Our target is BarA, from Oscillatoriaceae: MSNSTELPISDVVVPQTETEKQLAEIWKDVLSVETISIEDRFMDIGGNSINLVEVVNQVTEKMGVSIKARWFFDKHKSTIAELSKEIDAVREQTH

Our starting binder is a nanobody: DVQLVESGGGLVQPGGSLRLSCAASGFTVRDNSMGWFRQAPGKEREFIGAIVAKSGKTYYEVSEKGRFTISRDNSKNTLYLQMNSLRPEDTAVYYCAANRRPKNAGTKEYWGQGTLVTVSS

Predicted structure:
Amino acid sequence: MSNSTELPISDVVVPQTETEKQLAEIWKDVLSVETISIEDRFMDIGGNSINLVEVVNQVTEKMGVSIKARWFFDKHKSTIAELSKEIDAVREQTH
Amino acid sequence: DVQLVESGGGLVQPGGSLRLSCAASGFTVRDNSMGWFRQAPGKEREFIGAIVAKSGKTYYEVSEKGRFTISRDNSKNTLYLQMNSLRPEDTAVYYCAANRRPKNAGTKEYWGQGTLVTVSS
């Protein structure tokens, strides 16, 4: 069994919103990658419980928003696109 | 080469305390985010908490809030887990882990071999 048998990912969806762009920069830094799709799931592209904490910390520091670590284990909240929607909803409620 | 060695486990009575150590070699604990995990027999590995590289900010799983404290000693290149008010359900093998960031290769996760903590009356 080889750890190099990743499925090909031929489509990269680039960030569209400012929130998505901010999250993409944070994820690229934390995961140490140069390219990322906003539809990648955090845990599928090198995410783990430790670098999840790094993301939460940077989102707080750079974006001023508190997000829940457990969202990264939820298949409906664990992409940049999905997390972006949650962050935008929080920001709209607080003006 | 990266190596993580946990120590400090053992038998303790309910209500007791233990401090676990994780001695690191092959990298600097200050510059790498690290975490503690545990695995009870027959159960899935459970995240306890982590300390962020450089800043040293800590994060804990909510169910463990207030009982466990993560710290590091950069001069000894060692990570600690202070566990207080221990209960029989804290019985598990405790692991430390570290994230490394090889250039343009994604983050890699490294694990120690674990140290057994048994809480029994």

Numbering runs sequentially along each chain, without an antibody scheme. The site has two parts. Target residues D29 to E34 run from a helix into a loop and meet the binder's CDR3. A mostly helical stretch from target N48 to N57, including the hydrophobic I50 and V53, meets all three CDRs and the framework.

All structures and binding effects here are computed predictions, not experimental findings. Each round modifies the best design so far, which we call the template.

## Round 1: T107L

The modeled complex suggests that T107L loosens binding. This CDR3 threonine hydrogen-bonds to the backbone of target V30 and L31. Leucine has no hydroxyl to offer, a plausible cost, though the variant cannot be placed reliably.

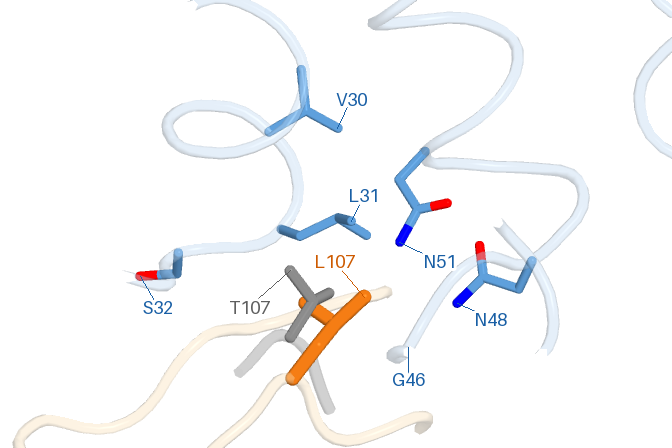
T107L is overlaid on the template's pose near target V30 and L31, with the old side chain gray, the new one orange and target residues blue. In every panel, a dashed line is a polar contact in that particular model; some don't hold up in repeat predictions, and the text doesn't count them.

## Round 2: E109D

For E109D, we'd expect weaker binding than the template's. The CDR3 glutamate rests against target N48. Aspartate keeps the charge but is shorter, so reach may matter; its own contacts are uncertain.

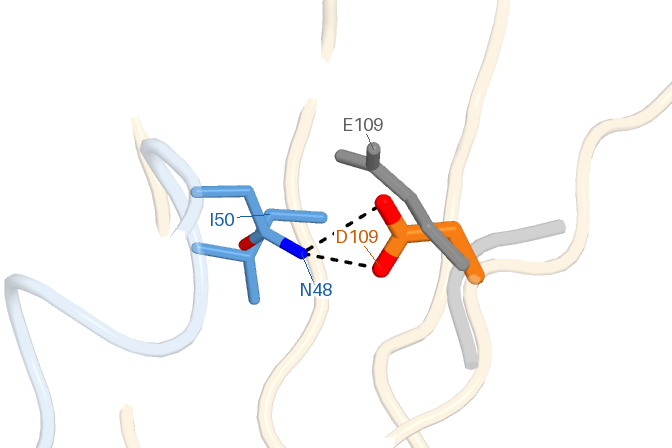
E109D is shown beside target N48 and I50.

## Round 3: V52T

Predicted affinity with V52T trails the template's. This CDR2 valine sits against target V53 and N57. Threonine swaps a methyl for a hydroxyl, probably unwelcome on a hydrophobic surface, although we have no dependable pose.

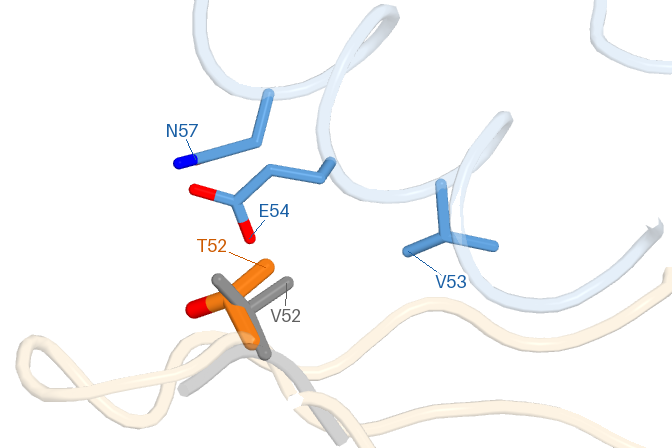
V52T appears with target V53, E54 and N57.

## Round 4: N99V and T107I

With N99V and T107I, both in CDR3, predicted affinity falls. Valine cannot reproduce the asparagine's hydrogen bond to target N48, and isoleucine lacks the hydroxyl facing the backbone of target V30 and L31. The new arrangement is uncertain, and we cannot separate the two effects.

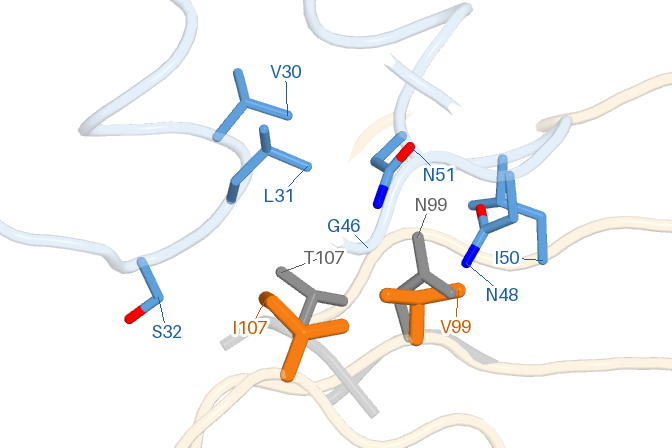
N99V and T107I are overlaid on the template's pose near target V30, L31, N48 and I50.

## Round 5: K57R and N99L

Modeled affinity decreases with K57R and N99L. Binder K57, in CDR2, only grazes target N57 and E61, while binder N99 bonds to target N48. Losing that amide may be the cost, but the replacements come together and yield no trustworthy pose.

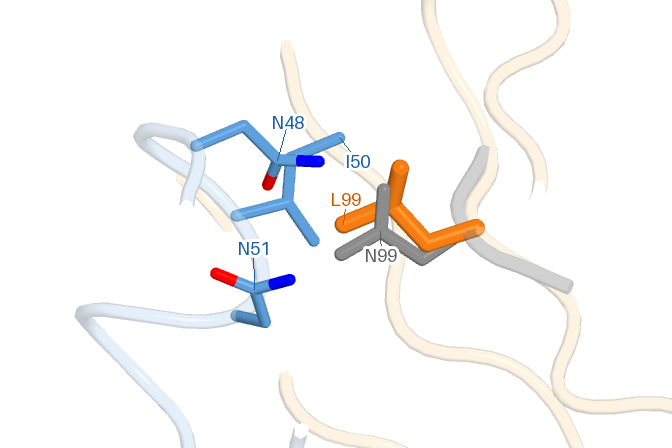
N99L is overlaid on the template's pose near target N48, I50 and N51.

## Round 6: A50N

A50N brings a predicted loss of affinity. This small CDR2 side chain fits against target V53. A larger, polar asparagine may crowd that contact, though its placement is unresolved.

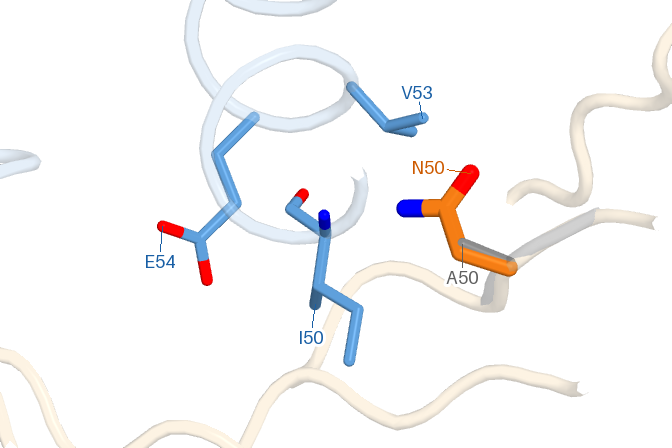
A50N is overlaid on the template's pose near target I50, V53 and E54.

## Round 7: K57F

The modeled complex suggests that K57F tightens binding greatly. Where lysine only brushes the target, phenylalanine lies against target V53, V56 and N57, and binder V52 gains contact with target E54. The ring probably extends the hydrophobic cover over this helix. F57 joins the template.

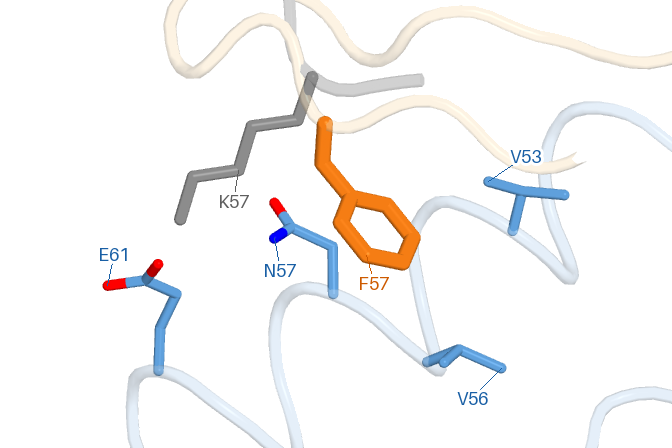
K57F is shown with target V53, V56, N57 and E61.

## Round 8: P102R

For P102R, we'd expect stronger binding than the template's. Both residues make the same backbone hydrogen bond from CDR3 to target S32. Nearby, binder T107 settles against target L31, while binder R101 and T107 lose contacts with target V30. These shifts don't clearly explain the gain. We carry R102 forward.

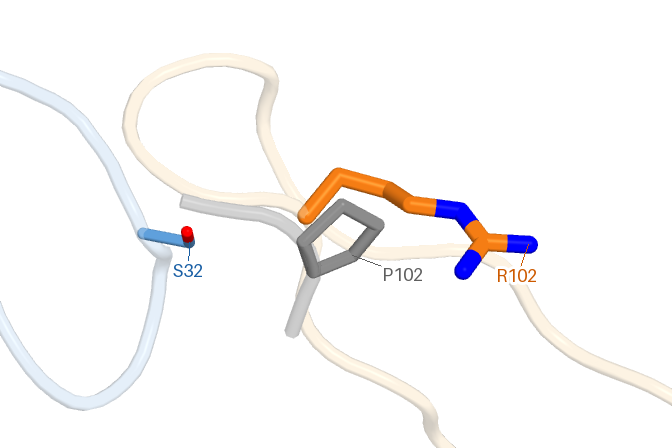
P102R appears beside target S32.

## Round 9: G106T

Predicted affinity with G106T falls short of the template's. This CDR3 glycine pairs its backbone with that of target S32, whereas threonine holds no steady contact. Binder R102 and N104 also lose hydrogen bonds to target S32 and E34, respectively, suggesting that a side chain here disturbs the loop.

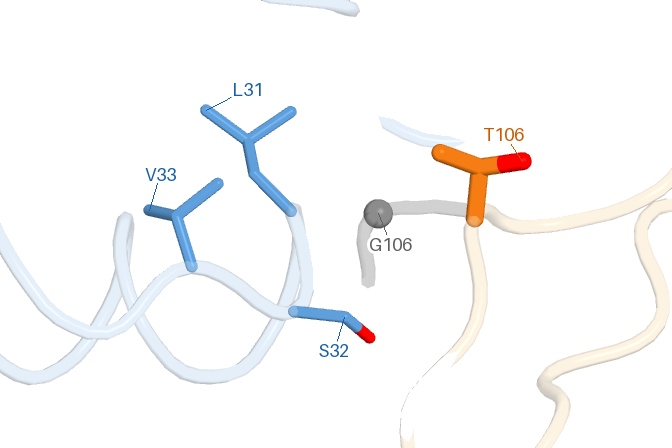
G106T is shown with target L31, S32 and V33.

## Round 10: V52H and Y59R

With V52H and Y59R, predicted affinity falls sharply. Both original CDR2 residues touch target V53, and the tyrosine also reaches target A69. More polar replacements probably suit this patch poorly, but the pose is unreliable and neither can be blamed alone.

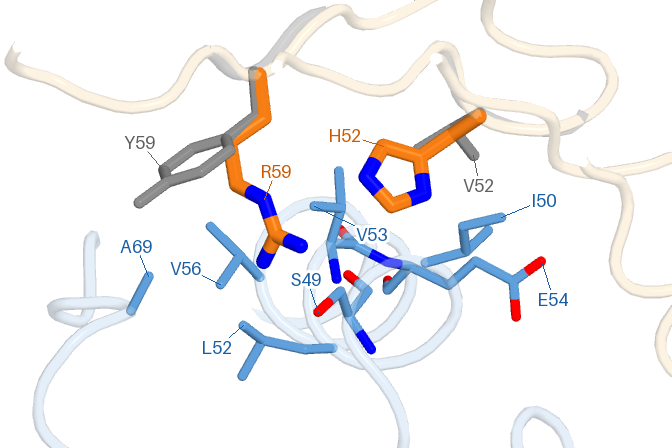
V52H and Y59R are overlaid on the template's pose near target V53, E54 and A69.

## Round 11: V52N

Modeled affinity decreases steeply with V52N. Valine contacts target V53, E54 and N57; asparagine cannot be placed with confidence. Together with the threonine result, this suggests that the position needs a nonpolar side chain.

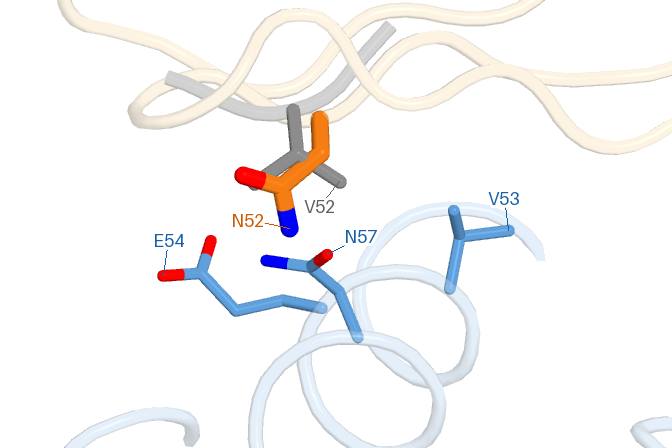
V52N appears with target V53, E54 and N57.

## Round 12: F57L

F57L gives a predicted loss of affinity. Leucine gives up the ring's contacts with target V53 and V56 and only skims target N57, which also loses its hydrogen bond with binder S55. Hydrophobicity alone seems insufficient without the ring's breadth.

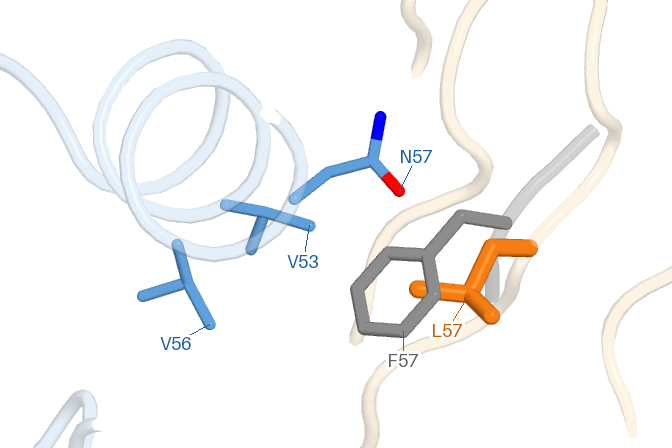
F57L is shown beside target V53, V56 and N57.

## Round 13: R101I

The modeled complex suggests that R101I weakens binding. This CDR3 arginine forms salt bridges with target D29 and E54 and bonds to the D29 backbone. Isoleucine scarcely reaches the target, so this acidic neighborhood seems to prefer length and positive charge.

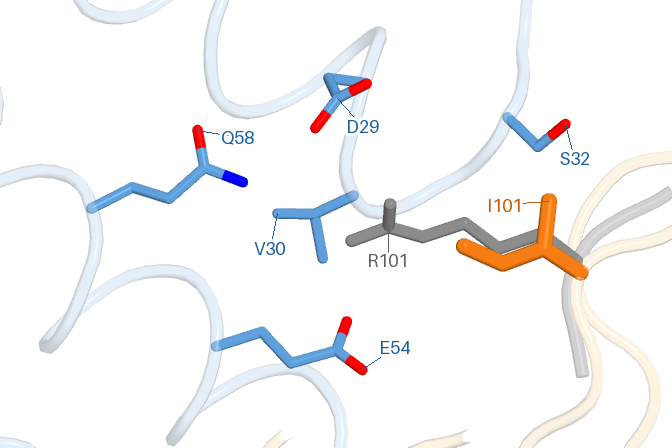
R101I appears with target D29, V30, S32 and E54.

## Round 14: Y59F

For Y59F, we'd expect binding on par with the template's. Either ring contacts target V53 and A69, so the hydroxyl appears dispensable. The template keeps Y59.

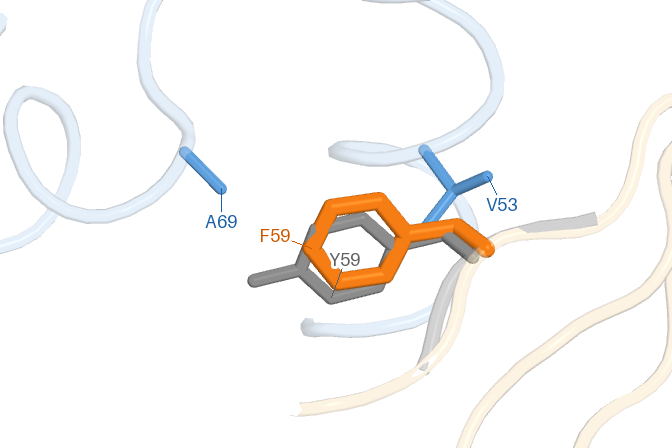
Y59F is shown beside target V53 and A69.

## Round 15: R101K and E109M

Predicted affinity with R101K and E109M exceeds the template's. Lysine keeps the salt bridge and backbone hydrogen bond to target D29 and touches target V30, but loses the bridge to target E54. Methionine gives up a hydrogen bond to target N48, stays against it, and adds a nonpolar contact with target I50. That may help, though we cannot divide the credit. Both enter the template.

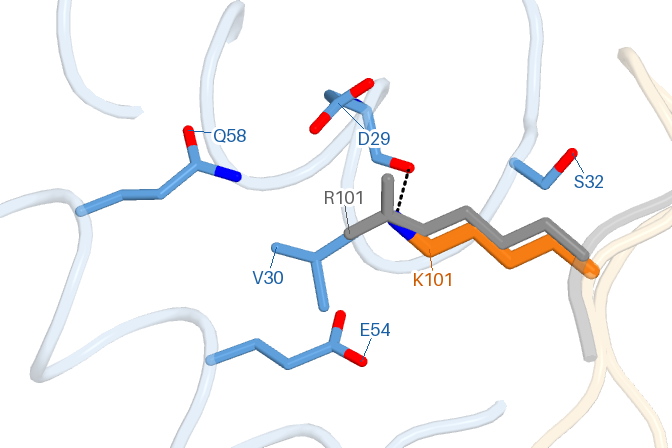
R101K appears with target D29, V30, S32 and E54.

## Round 16: N99D

With N99D, predicted affinity stays about level. Aspartate retains the contacts with target N48 and I50 and adds target N51, but puts negative charge near target E54. Binder K101 trades its bonds to target D29 for one to the backbone of target V30. These changes may cancel, and we keep N99.

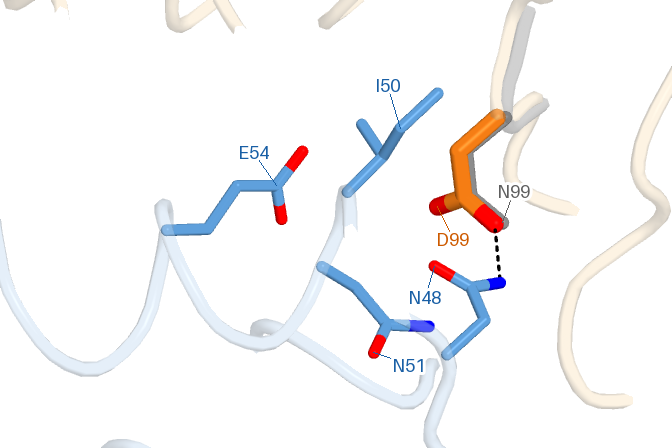
N99D is shown with target N48, I50, N51 and E54.

## Round 17: G35E and N104H

Modeled affinity drops greatly with G35E and N104H. Binder G35, in CDR1, lightly touches target I50, while N104, in CDR3, hydrogen-bonds to target S32 and E34. Glutamate might bury a charge, or histidine might disrupt those bonds; the paired change and uncertain pose leave both possible.

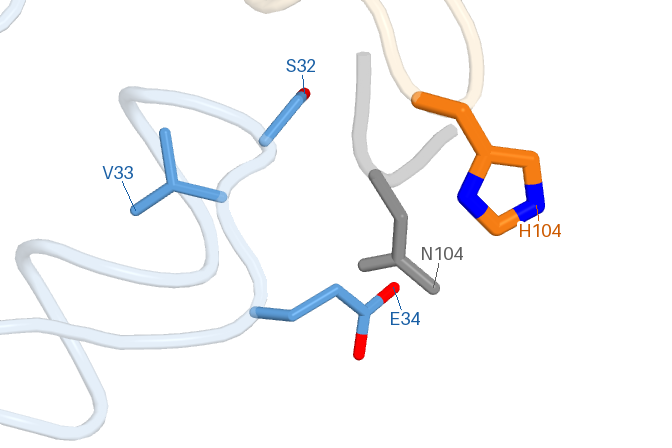
N104H appears beside target S32, V33 and E34.

## Round 18: G106F

G106F brings a large predicted loss of affinity. Phenylalanine finds no stable contact, and target S32 loses its hydrogen bonds with the binder backbone at 102, 104 and 106. As with threonine, the loop seems to need glycine's small size or flexibility.

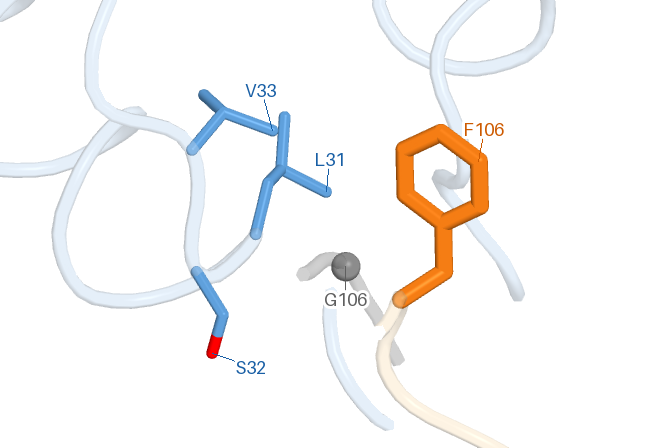
G106F is shown with target L31, S32 and V33.

## Round 19: K103Q

The modeled complex suggests that K103Q leaves binding essentially unchanged. Either residue at this CDR3 position merely brushes target S32, so probably little is at stake. The template keeps K103.

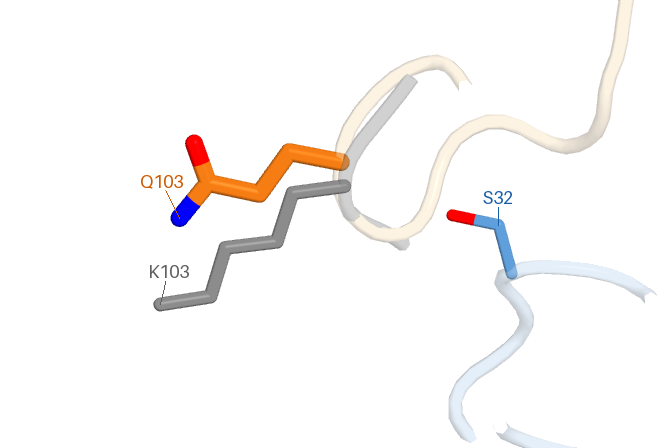
K103Q appears beside target S32.

## What this target wants

The best design carries K57F, R101K, P102R and E109M, with a confidently modeled interface and far stronger predicted binding than the start: DVQLVESGGGLVQPGGSLRLSCAASGFTVRDNSMGWFRQAPGKEREFIGAIVAKSGFTYYEVSEKGRFTISRDNSKNTLYLQMNSLRPEDTAVYYCAANRKRKNAGTKMYWGQGTLVTVSS

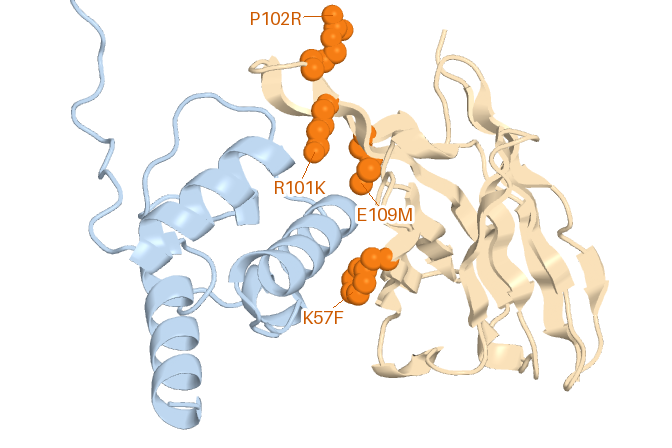
The final complex has the target in pale blue, the binder in pale orange, and side chains that differ from the start as orange spheres.

Around target I50 and V53, the predictions favor a hydrophobic binder surface: a small A50, a nonpolar V52, and aromatic rings at 57 and 59. Framework F37 and F47 extend that surface and binder S33 bonds to target E54, though these three go untested.

In CDR3, they favor glycine at 106, preserving the backbone hydrogen bonds to target S32, and a long, positive side chain at 101 near target D29. They also prefer arginine over proline at 102, threonine at 107, and a hydrogen-bonding residue at 99 facing target N48. Methionine at 109 is supported only alongside K101, and N104 bonds to target E34 but is never varied alone.

What the predictions tell us to avoid is polarity at binder 50 or 52, shorter side chains such as leucine at 57 or aspartate at 109, and added bulk at 106.